# Fitting an antibody to a DUF5348 domain

How does an antibody grip a surface crowded with charged and polar side chains? Such groups are comfortable in water, and burying them costs energy unless the binder offers something in return. That is the problem posed by this site on a DUF5348 domain-containing protein from Paenibacillus, whose strands and loops mix arginines, acidic residues, threonines and tyrosines.

Target sequence: MKDKIKAALIKLEPELKRVAKLIEEGENDGIYDREDPDAQYLRSMFNVISEDLSKTRRYIRQLSAPLVAEETIYKRPDGRYGSRTSYYTSGAAIEYLFTDSWGDQVWVYSHIEHNGEDYYIVNNPKLSLEGLRVRVKRLPMWD

Starting antibody Fv: VH: EVQLQESGAELMKPGASVKISCKATGYIDDFNPIEWIKQRPGHSLEWIGEIDINNGAPYYNEKVKGKVTFTADASSNTAYMQLSSLTSEDSAVYYCARMDLEGDYWGQGTTLTVSS VL: DIELTQSPATLSVTPGDSVSLSCRASQSVNKDLHWYQQKSHESPRLLIKYASIRESGIPSRFSGSGSGTDFTLSINSVETEDFGVYFCQQSGGLPLTFGGGTKLDIK

Computed backbone of the complex, before any changes:
């Protein structure tokens, strides 16, 4: 069943892209009459929807991207965390292996940010990044 | 497609200093630093440390503290390693390397001989 | 520092033999263990990365296995061009460290 759900999401992504592109074209072509309150309402709602579509597309691409490597990260010379072949900076997506106090493990998708002193994982800011297991995916260029 | 070209062999006297270069071509502006590795004759490889060419940030193996200085010139994509107060223990081949998801890239090695 | 102990130090074989080279880490490096071949007067050549992934262009007679602290490089049906020294290297933490090497001699 999980493979069926994943396949459906992958199939959906091109349609989300098409609609997002349509919204962008409307904005660039200036189709919204400035003196029409309903046109301005649609413009605002389409922009909100376009942002949500972009977020959903990022999740689908992250979910479906091919796995290239699984490795350990540690603090590199410039203060960023990275591995033998990859590194993370503010805003970077990360998939890391979380181990709870019972020893049960789950791969978690989140992002890396910087708080002025060190990098942290947004959904688990207290987690030490030193020695953390991560997996690396090959993402296509954002389009 | 990354290629690393090191400077030529050096013959030095004890107490001198030497600067070895490693020029990267095809280098992409990413974090992946240049690694420096020492190999004495008949011995294994020893990691000396690394430097990010773009921001000049070095990291040294604690065992080489005070012996080695890394610098970089981002405009020429060149990393440098300076060895000071040379002794016979510094006689070795020195490699630069870059480790990438697409592969490992190694310089040809620079032979340093320290002889009185 | 994570120490890597390779055994045997020297292994003499006849072409066509199959061999296994051992690398043991002083603490777990998960799968962050890589194998290099070095021939006389050459730079090291990456053979196997992340314990078991063969680098592009490496013959299928080379394979790697292991996880944690115990790792093996296997060469099935050794060829004359395989002689040289084999090193393991860990990237599970800094400083990066190499094993002492195994010299593969062809009889």
């Amino acid at each position: 069943m999980k493979d069926k759900i994943k396949a459906a999401l992958i199939k959906l992504e091109p349609e989300l892209k098409r609609v997002a592109k349509l919204i962008e074209e409307g904005e660039n072509d200036g189709i919204y009459d400035r003196e029409d309150p309903d046109a301005q309402y649609l413009r605002s709602m389409f922009n909100v929807i376009s942002e949500d579509l972009s977020k959903t597309r990022r999740y689908i691409r992250q979910l479906s991207a091919p796995l290239v490597a699984e490795e350990t990260i540690y603090k590199r010379p410039d203060g960023r965390y990275g591995s033998r072949t990859s590194y993370y900076t503010s805003g970077a997506a990360i998939e890391y292996l979380f181990t709870d106090s019972w020893g049960d493990q789950v791969w978690v998708y989140s992002h890396i940010e910087h708080n002025g002193e060190d990098y942290y994982i947004v959904n688990n800011p207290k987690l030490s990044l030193e020695g953390l297991r991560v997996r690396v995916k090959r993402l296509p260029m954002w389009d | 497609e990354v290629q690393l070209q090191e400077s030529g062999a050096e013959l030095m006297k004890p107490g001198a200093s030497v600067k070895i270069s490693c020029k990267a071509t095809g280098y992409i502006d990413d974090f992946n630093p240049i690694e420096w590795i020492k190999q004495r004759p008949g011995h294994s490889l020893e990691w000396i440390g690394e430097i990010d060419i773009n921001n000049g940030a070095p990291y040294y193996n604690e065992k080489v503290k005070g012996k080695v200085t890394f610098t970089a010139d981002a405009s020429s994509n060149t990393a440098y390693m300076q060895l000071s107060s040379l002794t016979s223990e510094d006689s070795a081949v020195y490699y630069c390397a870059r480790m990438d998801l697409e592969g490992d890239y190694w310089g040809q090695g620079t032979t340093l001989t320290v002889s009185s | 520092d994570i120490e890597l102990t390779q055994s045997p130090a020297t292994l003499s074989v006849t072409p066509g033999d199959s061999v296994s080279l051992s690398c043991r880490a002083s603490q777990s490096v998960n799968k962050d263990l890589h194998w290099y071949q070095q021939k006389s007067h050459e730079s090291p050549r990456l053979l196997i990365k992340y314990a078991s992934i063969r680098e592009s262009g490496i013959p299928s007679r080379f394979s790697g296995s292991g996880s944690g602290t115990d790792f093996t490089l296997s060469i099935n049906s050794v060829e004359t061009e395989d002689f040289g020294v084999y090193f393991c290297q860990q990237s599970g933490g800094l400083p990066l460290t190499f094993g002492g090497g195994t010299k593969l001699d062809i009889k």

Every structure and outcome here is computed, so each verdict reflects a model's assessment of the interface and no laboratory measurement. Binder residues are marked VH or VL, and numbering runs sequentially along each chain.

## 1. VH M99A

Q: What happens when VH M99A shortens a methionine in CDR-H3?

A: Predicted binding is about the same. The model cannot place either the starting design or this variant reliably on the target, so there are no contacts to compare. The edit is set aside.

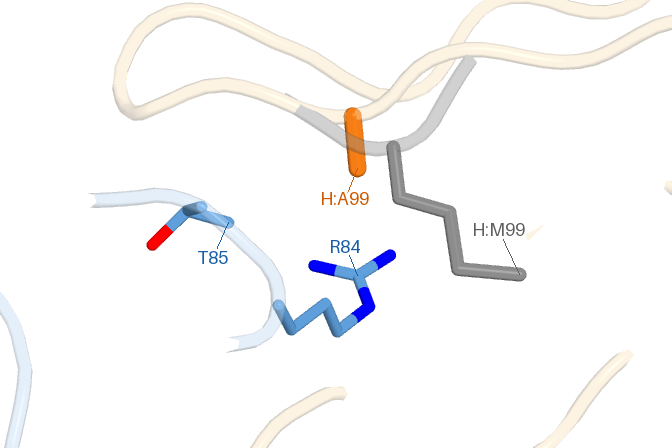
VH M99A is shown with target Arg84 and Thr85, the old side chain in gray, the new one in orange and the target residues in blue. These views use one predicted model apiece and draw its polar contacts as dashes; the description keeps to bonds found in a majority of the models.

## 2. VH L101K and VL G93E

Q: How does the design respond to new charges, VH L101K in CDR-H3 and VL G93E in CDR-L3?

A: The pair is predicted to be harmful. With no dependable pose before or after, contacts cannot explain why, and neither edit can be singled out. The starting design stays.

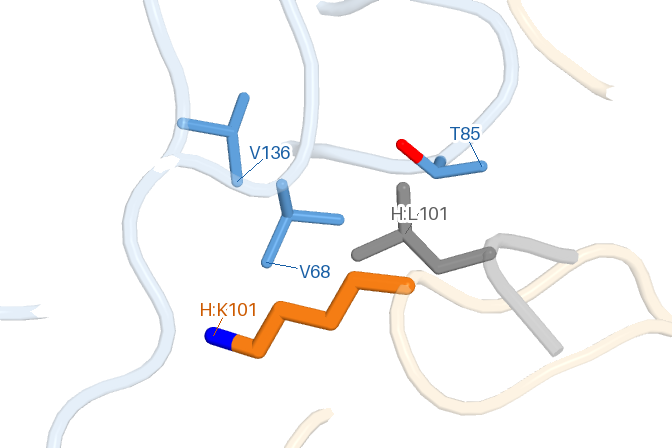
VH L101K is shown with target Val68, Thr85 and Val136.

## 3. VH N32R and VL G92L

Q: What about larger side chains, VH N32R in CDR-H1 and VL G92L in CDR-L3?

A: This variant is less likely to bind, by the model, and is dropped. Its placement remains uncertain, leaving no structural explanation.

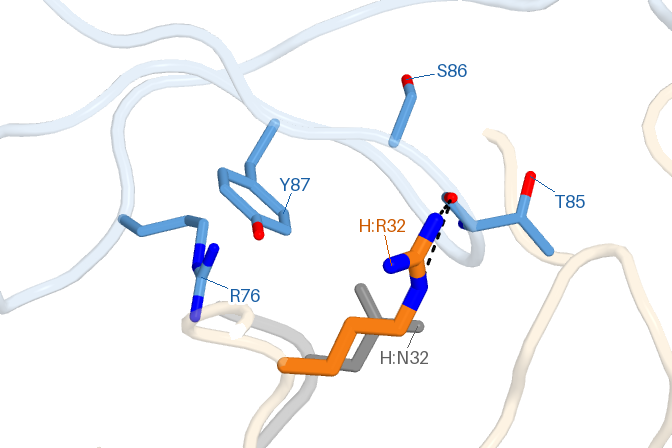
VH N32R appears with target Arg76, Thr85, Ser86 and Tyr87.

## 4. VL G92T

Q: What does VL G92T do alone in CDR-L3?

A: The modelled interface improves, making this the best design so far. The antibody now takes a credible pose, with VL Thr92 hydrogen-bonded to target Thr72. Threonine has a hydroxyl that glycine and leucine lack, which may help anchor the loop, although leucine was only tried alongside another edit.

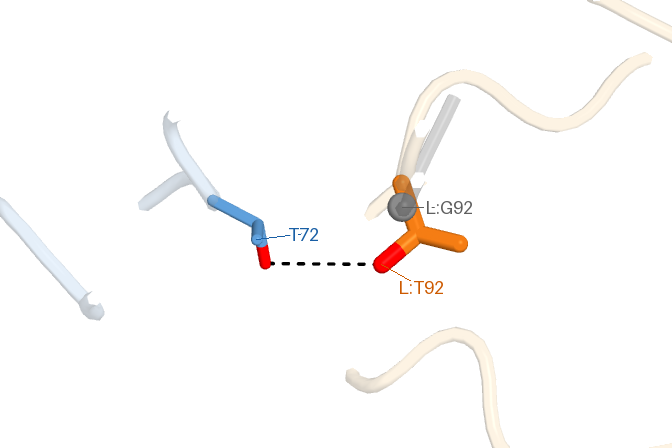
VL G92T is shown with target Thr72.

## 5. VH M99A

Q: With VL Thr92 in place, how does VH M99A fare?

A: This time it is predicted to be advantageous, and it is kept. VH Met99 rested against target Arg84, whereas the alanine only grazes Arg84 and Thr85. Packing is also lost between VH Leu101 and target Thr85, and between VL His34 and target Arg84.

These losses do not explain the gain. Perhaps the smaller side chain gives the arginine room, which would matter only once the antibody has a settled position.

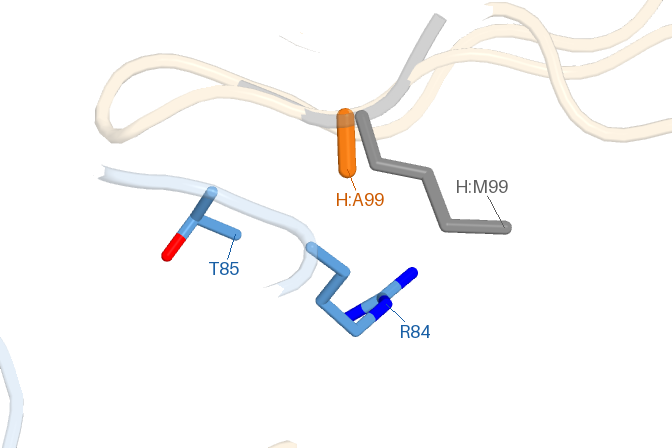
VH M99A appears with target Arg84 and Thr85.

## 6. VH E50K and VL Y50S

Q: What follows from combining VH E50K in CDR-H2 with VL Y50S in CDR-L2?

A: Predicted binding is far weaker, and both edits are discarded. VL Tyr50 lay against target Ala69 and Glu71 and hydrogen-bonded to Glu71 and Thr85, while VH Glu50 merely brushed target Pro77. The variant has no reliable pose. Losing the tyrosine could be responsible, as could reversing a charge near an arginine-rich surface.

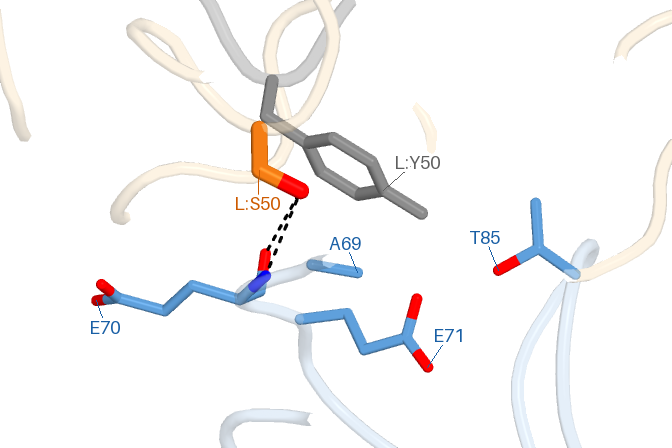
VL Y50S is shown with target Ala69, Glu70, Glu71 and Thr85.

## 7. VL L94K

Q: How does VL L94K, a lysine in CDR-L3, affect the design?

A: The modelled interface deteriorates sharply, so leucine stays. VL Leu94 packed against target Tyr74, and with lysine the model no longer settles on a placement. A branched hydrocarbon probably suits that aromatic ring better than a flexible, charged chain.

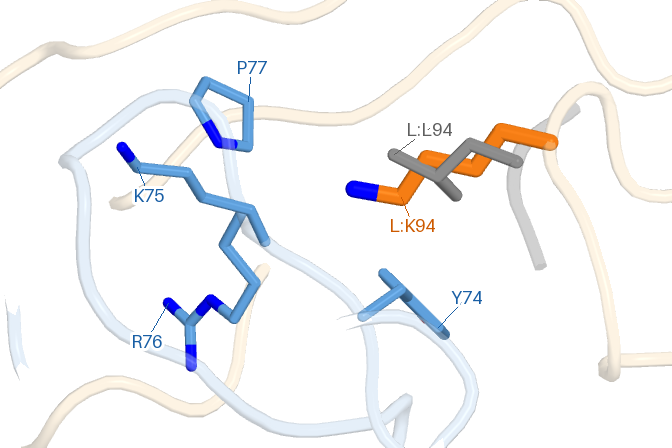
VL L94K is laid onto the earlier design's pose, with target Tyr74, Lys75, Arg76 and Pro77.

## 8. VH P33V

Q: What happens when VH P33V replaces a proline in CDR-H1?

A: Predicted binding is stronger, and the edit is carried forward. The proline skimmed target Arg76 and Arg84, and the valine just as lightly touches Arg76 and Tyr87.

Its neighbours change more. VH Phe31 gains packing against target Arg84, Thr85 and Ser86, giving up its contact with Arg80 and its backbone hydrogen bond to Tyr87. VH Asn32 loses a hydrogen bond to the backbone of target Thr85. Removing proline's backbone constraint may let the loop seat its phenylalanine better.

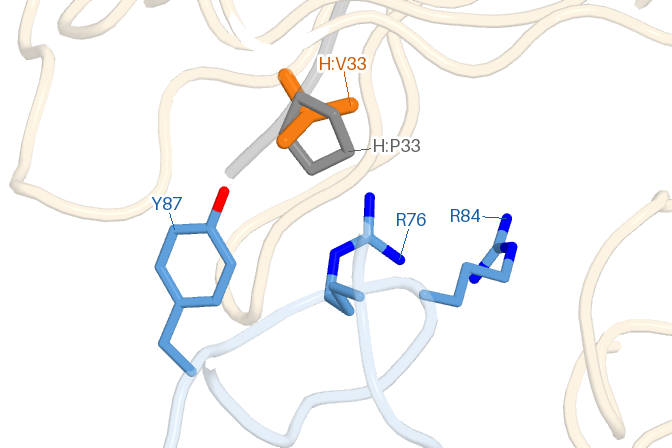
VH P33V appears with target Arg76, Arg84 and Tyr87.

## 9. VH P58A and VL N30V

Q: What comes of pairing VH P58A in CDR-H2 with VL N30V in CDR-L1?

A: Together they are predicted to be helpful, and both join the best design so far. Each position keeps its partner: VH Ala58 lightly touches target Pro77, and VL Val30 leans on target Arg133.

Nearby, the hydrogen bond to target Tyr87 passes from VH Asp52 to the backbone of VH Asp30. VH Ala57 replaces VH Tyr59 against target Pro77, and VH Phe31 reaches target Arg76. This rearrangement may account for the gain, but neither edit can take the credit alone.

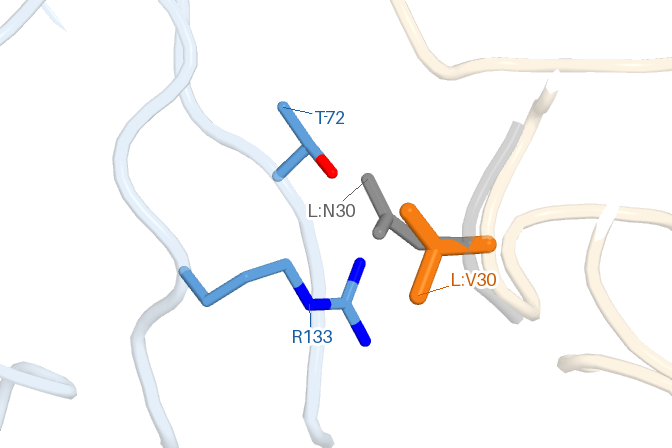
VL N30V is shown with target Thr72 and Arg133.

## 10. VL D32S

Q: What is the effect of VL D32S, which removes a negative charge from CDR-L1?

A: The variant is less likely to bind, by the model, and is not kept. VL Asp32 formed a salt bridge with target Arg133 and hydrogen-bonded to both the backbone and side chain of target Thr72. Serine makes only glancing contact with target Glu70, Glu71 and Thr72. A hydrogen bond gained between VL Tyr50 and target Thr85 apparently cannot make up for the carboxylate.

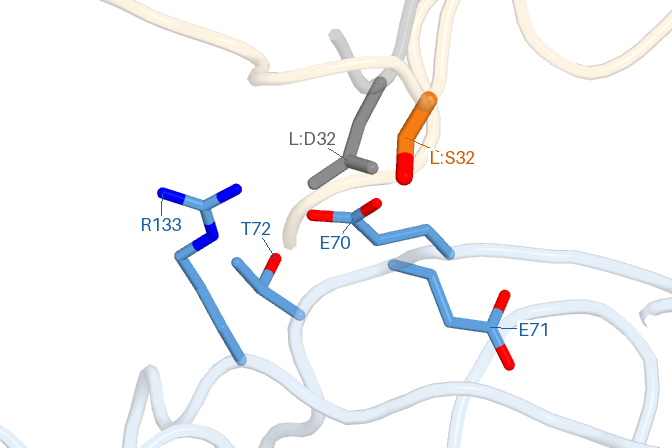
VL D32S appears with target Glu70, Glu71, Thr72 and Arg133.

## 11. VL D32R

Q: And if VL D32R reverses that charge?

A: The edit is predicted to be severely damaging, so aspartate remains. No trustworthy pose survives. Arginine cannot reproduce the aspartate's bonds, and its bulk and likely repulsion from target Arg133 may explain why the drop is larger than with serine.

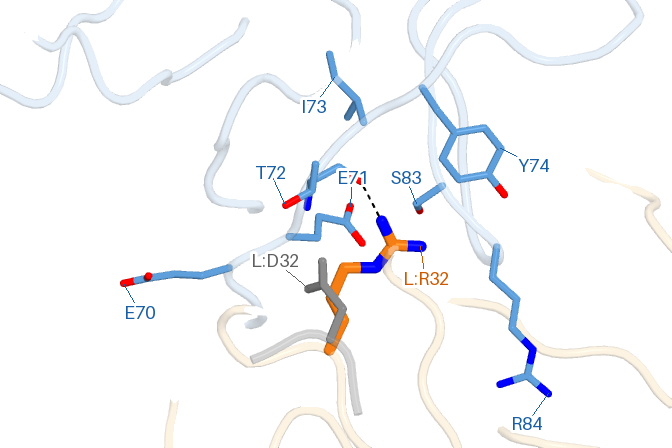
VL D32R is shown with target residues including Glu71, Thr72, Tyr74 and Arg84.

## 12. VH A57S and VL L94M

Q: How do VH A57S in CDR-H2 and VL L94M in CDR-L3 fare together?

A: They are predicted to be tolerated, with no clear gain, and the best design so far is unchanged. Like the residues they replace, VH Ser57 sits against target Pro77 and Asp78, and VL Met94 against target Tyr74 and Pro77. Methionine seems to supply the nonpolar reach of leucine without the charge of lysine.

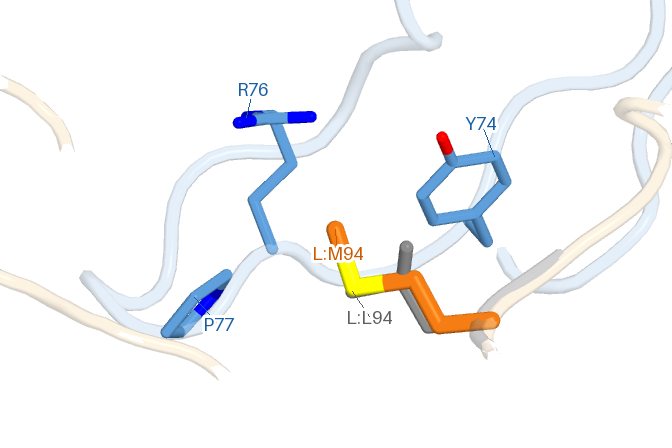
VL L94M appears with target Tyr74, Arg76 and Pro77.

## 13. VH L101D and VL V30W

Q: What results from VH L101D in CDR-H3 together with VL V30W in CDR-L1?

A: The modelled interface deteriorates greatly, and neither edit is retained. VH Leu101 nestled against target Val68, Ser86 and Val136, whereas aspartate scarcely reaches target Thr85. VL Trp30 keeps the contact with target Arg133 and adds target Leu97.

Elsewhere, VH Glu102 loses its salt bridge to target Arg138, and VL Leu94 leaves target Pro77. VH Asp30 trades its backbone hydrogen bond to target Tyr87 for a salt bridge with target Arg80. Offering a charge to a valine patch is a plausible cause, though the tryptophan may contribute.

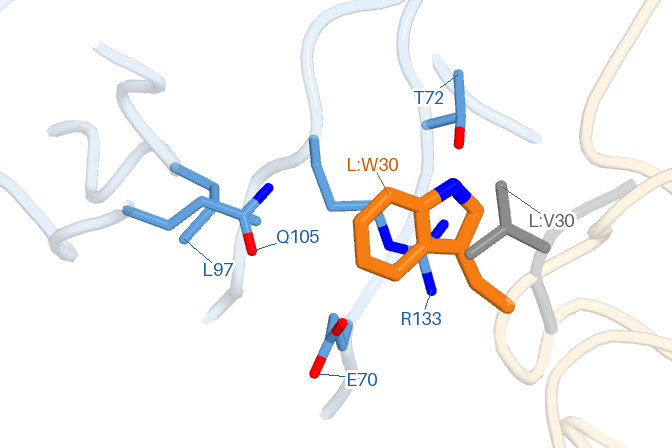
VL V30W is shown with target Glu70, Thr72, Leu97, Gln105 and Arg133.

## 14. VL L94V

Q: What does VL L94V, a smaller branched residue in CDR-L3, do?

A: Predicted binding is weaker, so leucine is retained. Valine still meets target Tyr74 but loses target Pro77. Taken with the lysine and methionine variants, this suggests that the position needs both length and nonpolar character.

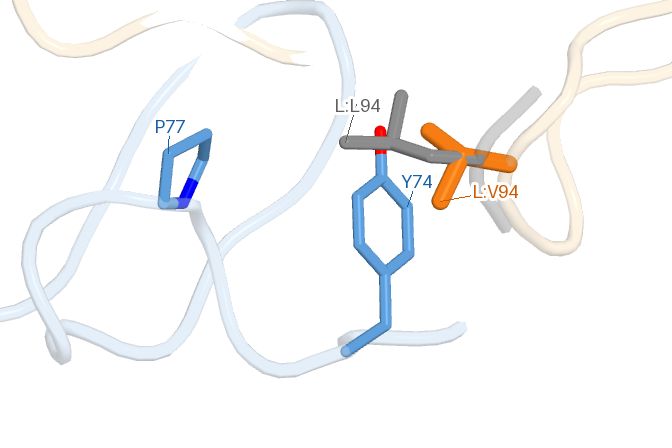
VL L94V appears with target Tyr74 and Pro77.

## The design and its target

The best design overall is variant 9, carrying VH P33V, P58A and M99A with VL N30V and G92T. Its predicted binding is far stronger than that of the start, and the model is confident of its interface.

Final sequences: VH: EVQLQESGAELMKPGASVKISCKATGYIDDFNVIEWIKQRPGHSLEWIGEIDINNGAAYYNEKVKGKVTFTADASSNTAYMQLSSLTSEDSAVYYCARADLEGDYWGQGTTLTVSS VL: DIELTQSPATLSVTPGDSVSLSCRASQSVVKDLHWYQQKSHESPRLLIKYASIRESGIPSRFSGSGSGTDFTLSINSVETEDFGVYFCQQSTGLPLTFGGGTKLDIK

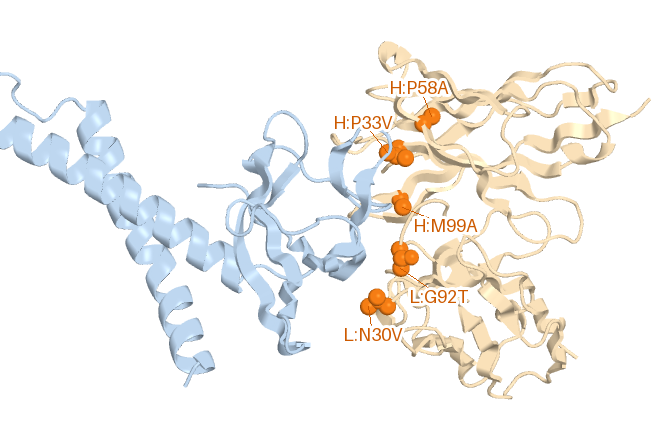
The whole final complex shows the target in pale blue and the binder in pale orange, with side chains that differ from the start as orange spheres.

The predictions favor acidic side chains facing the target's arginines. The clearest case is VL Asp32, which engages target Arg133 and Thr72. In the final model, VH Glu50, Asp52, Glu102 and Asp104 also pair with target Arg76, Arg80, Arg138 and Arg84, respectively. None of these VH residues was edited alone, and VH Asp52 also lies near the like charge of target Asp78.

Between the charges, the model prefers nonpolar and aromatic packing: a leucine-sized chain at VL position 94 across target Tyr74 and Pro77, VH Leu101 on target Val68 and Val136, and VH Phe31 along the target loop from Arg84 to Tyr87. VL Tyr50 adds a ring against target Ala69 and a hydrogen bond to target Glu71.

Single edits also support valine over proline at VH position 33, threonine at VL position 92 and, with that threonine present, a small alanine at VH position 99. The predictions argue against removing or reversing the charge of VL Asp32 and against shortening VL Leu94 or making it positive. Less certainly, because the edits came in pairs, they disfavor a charge at VH position 101, lysine at VH position 50 and the loss of VL Tyr50.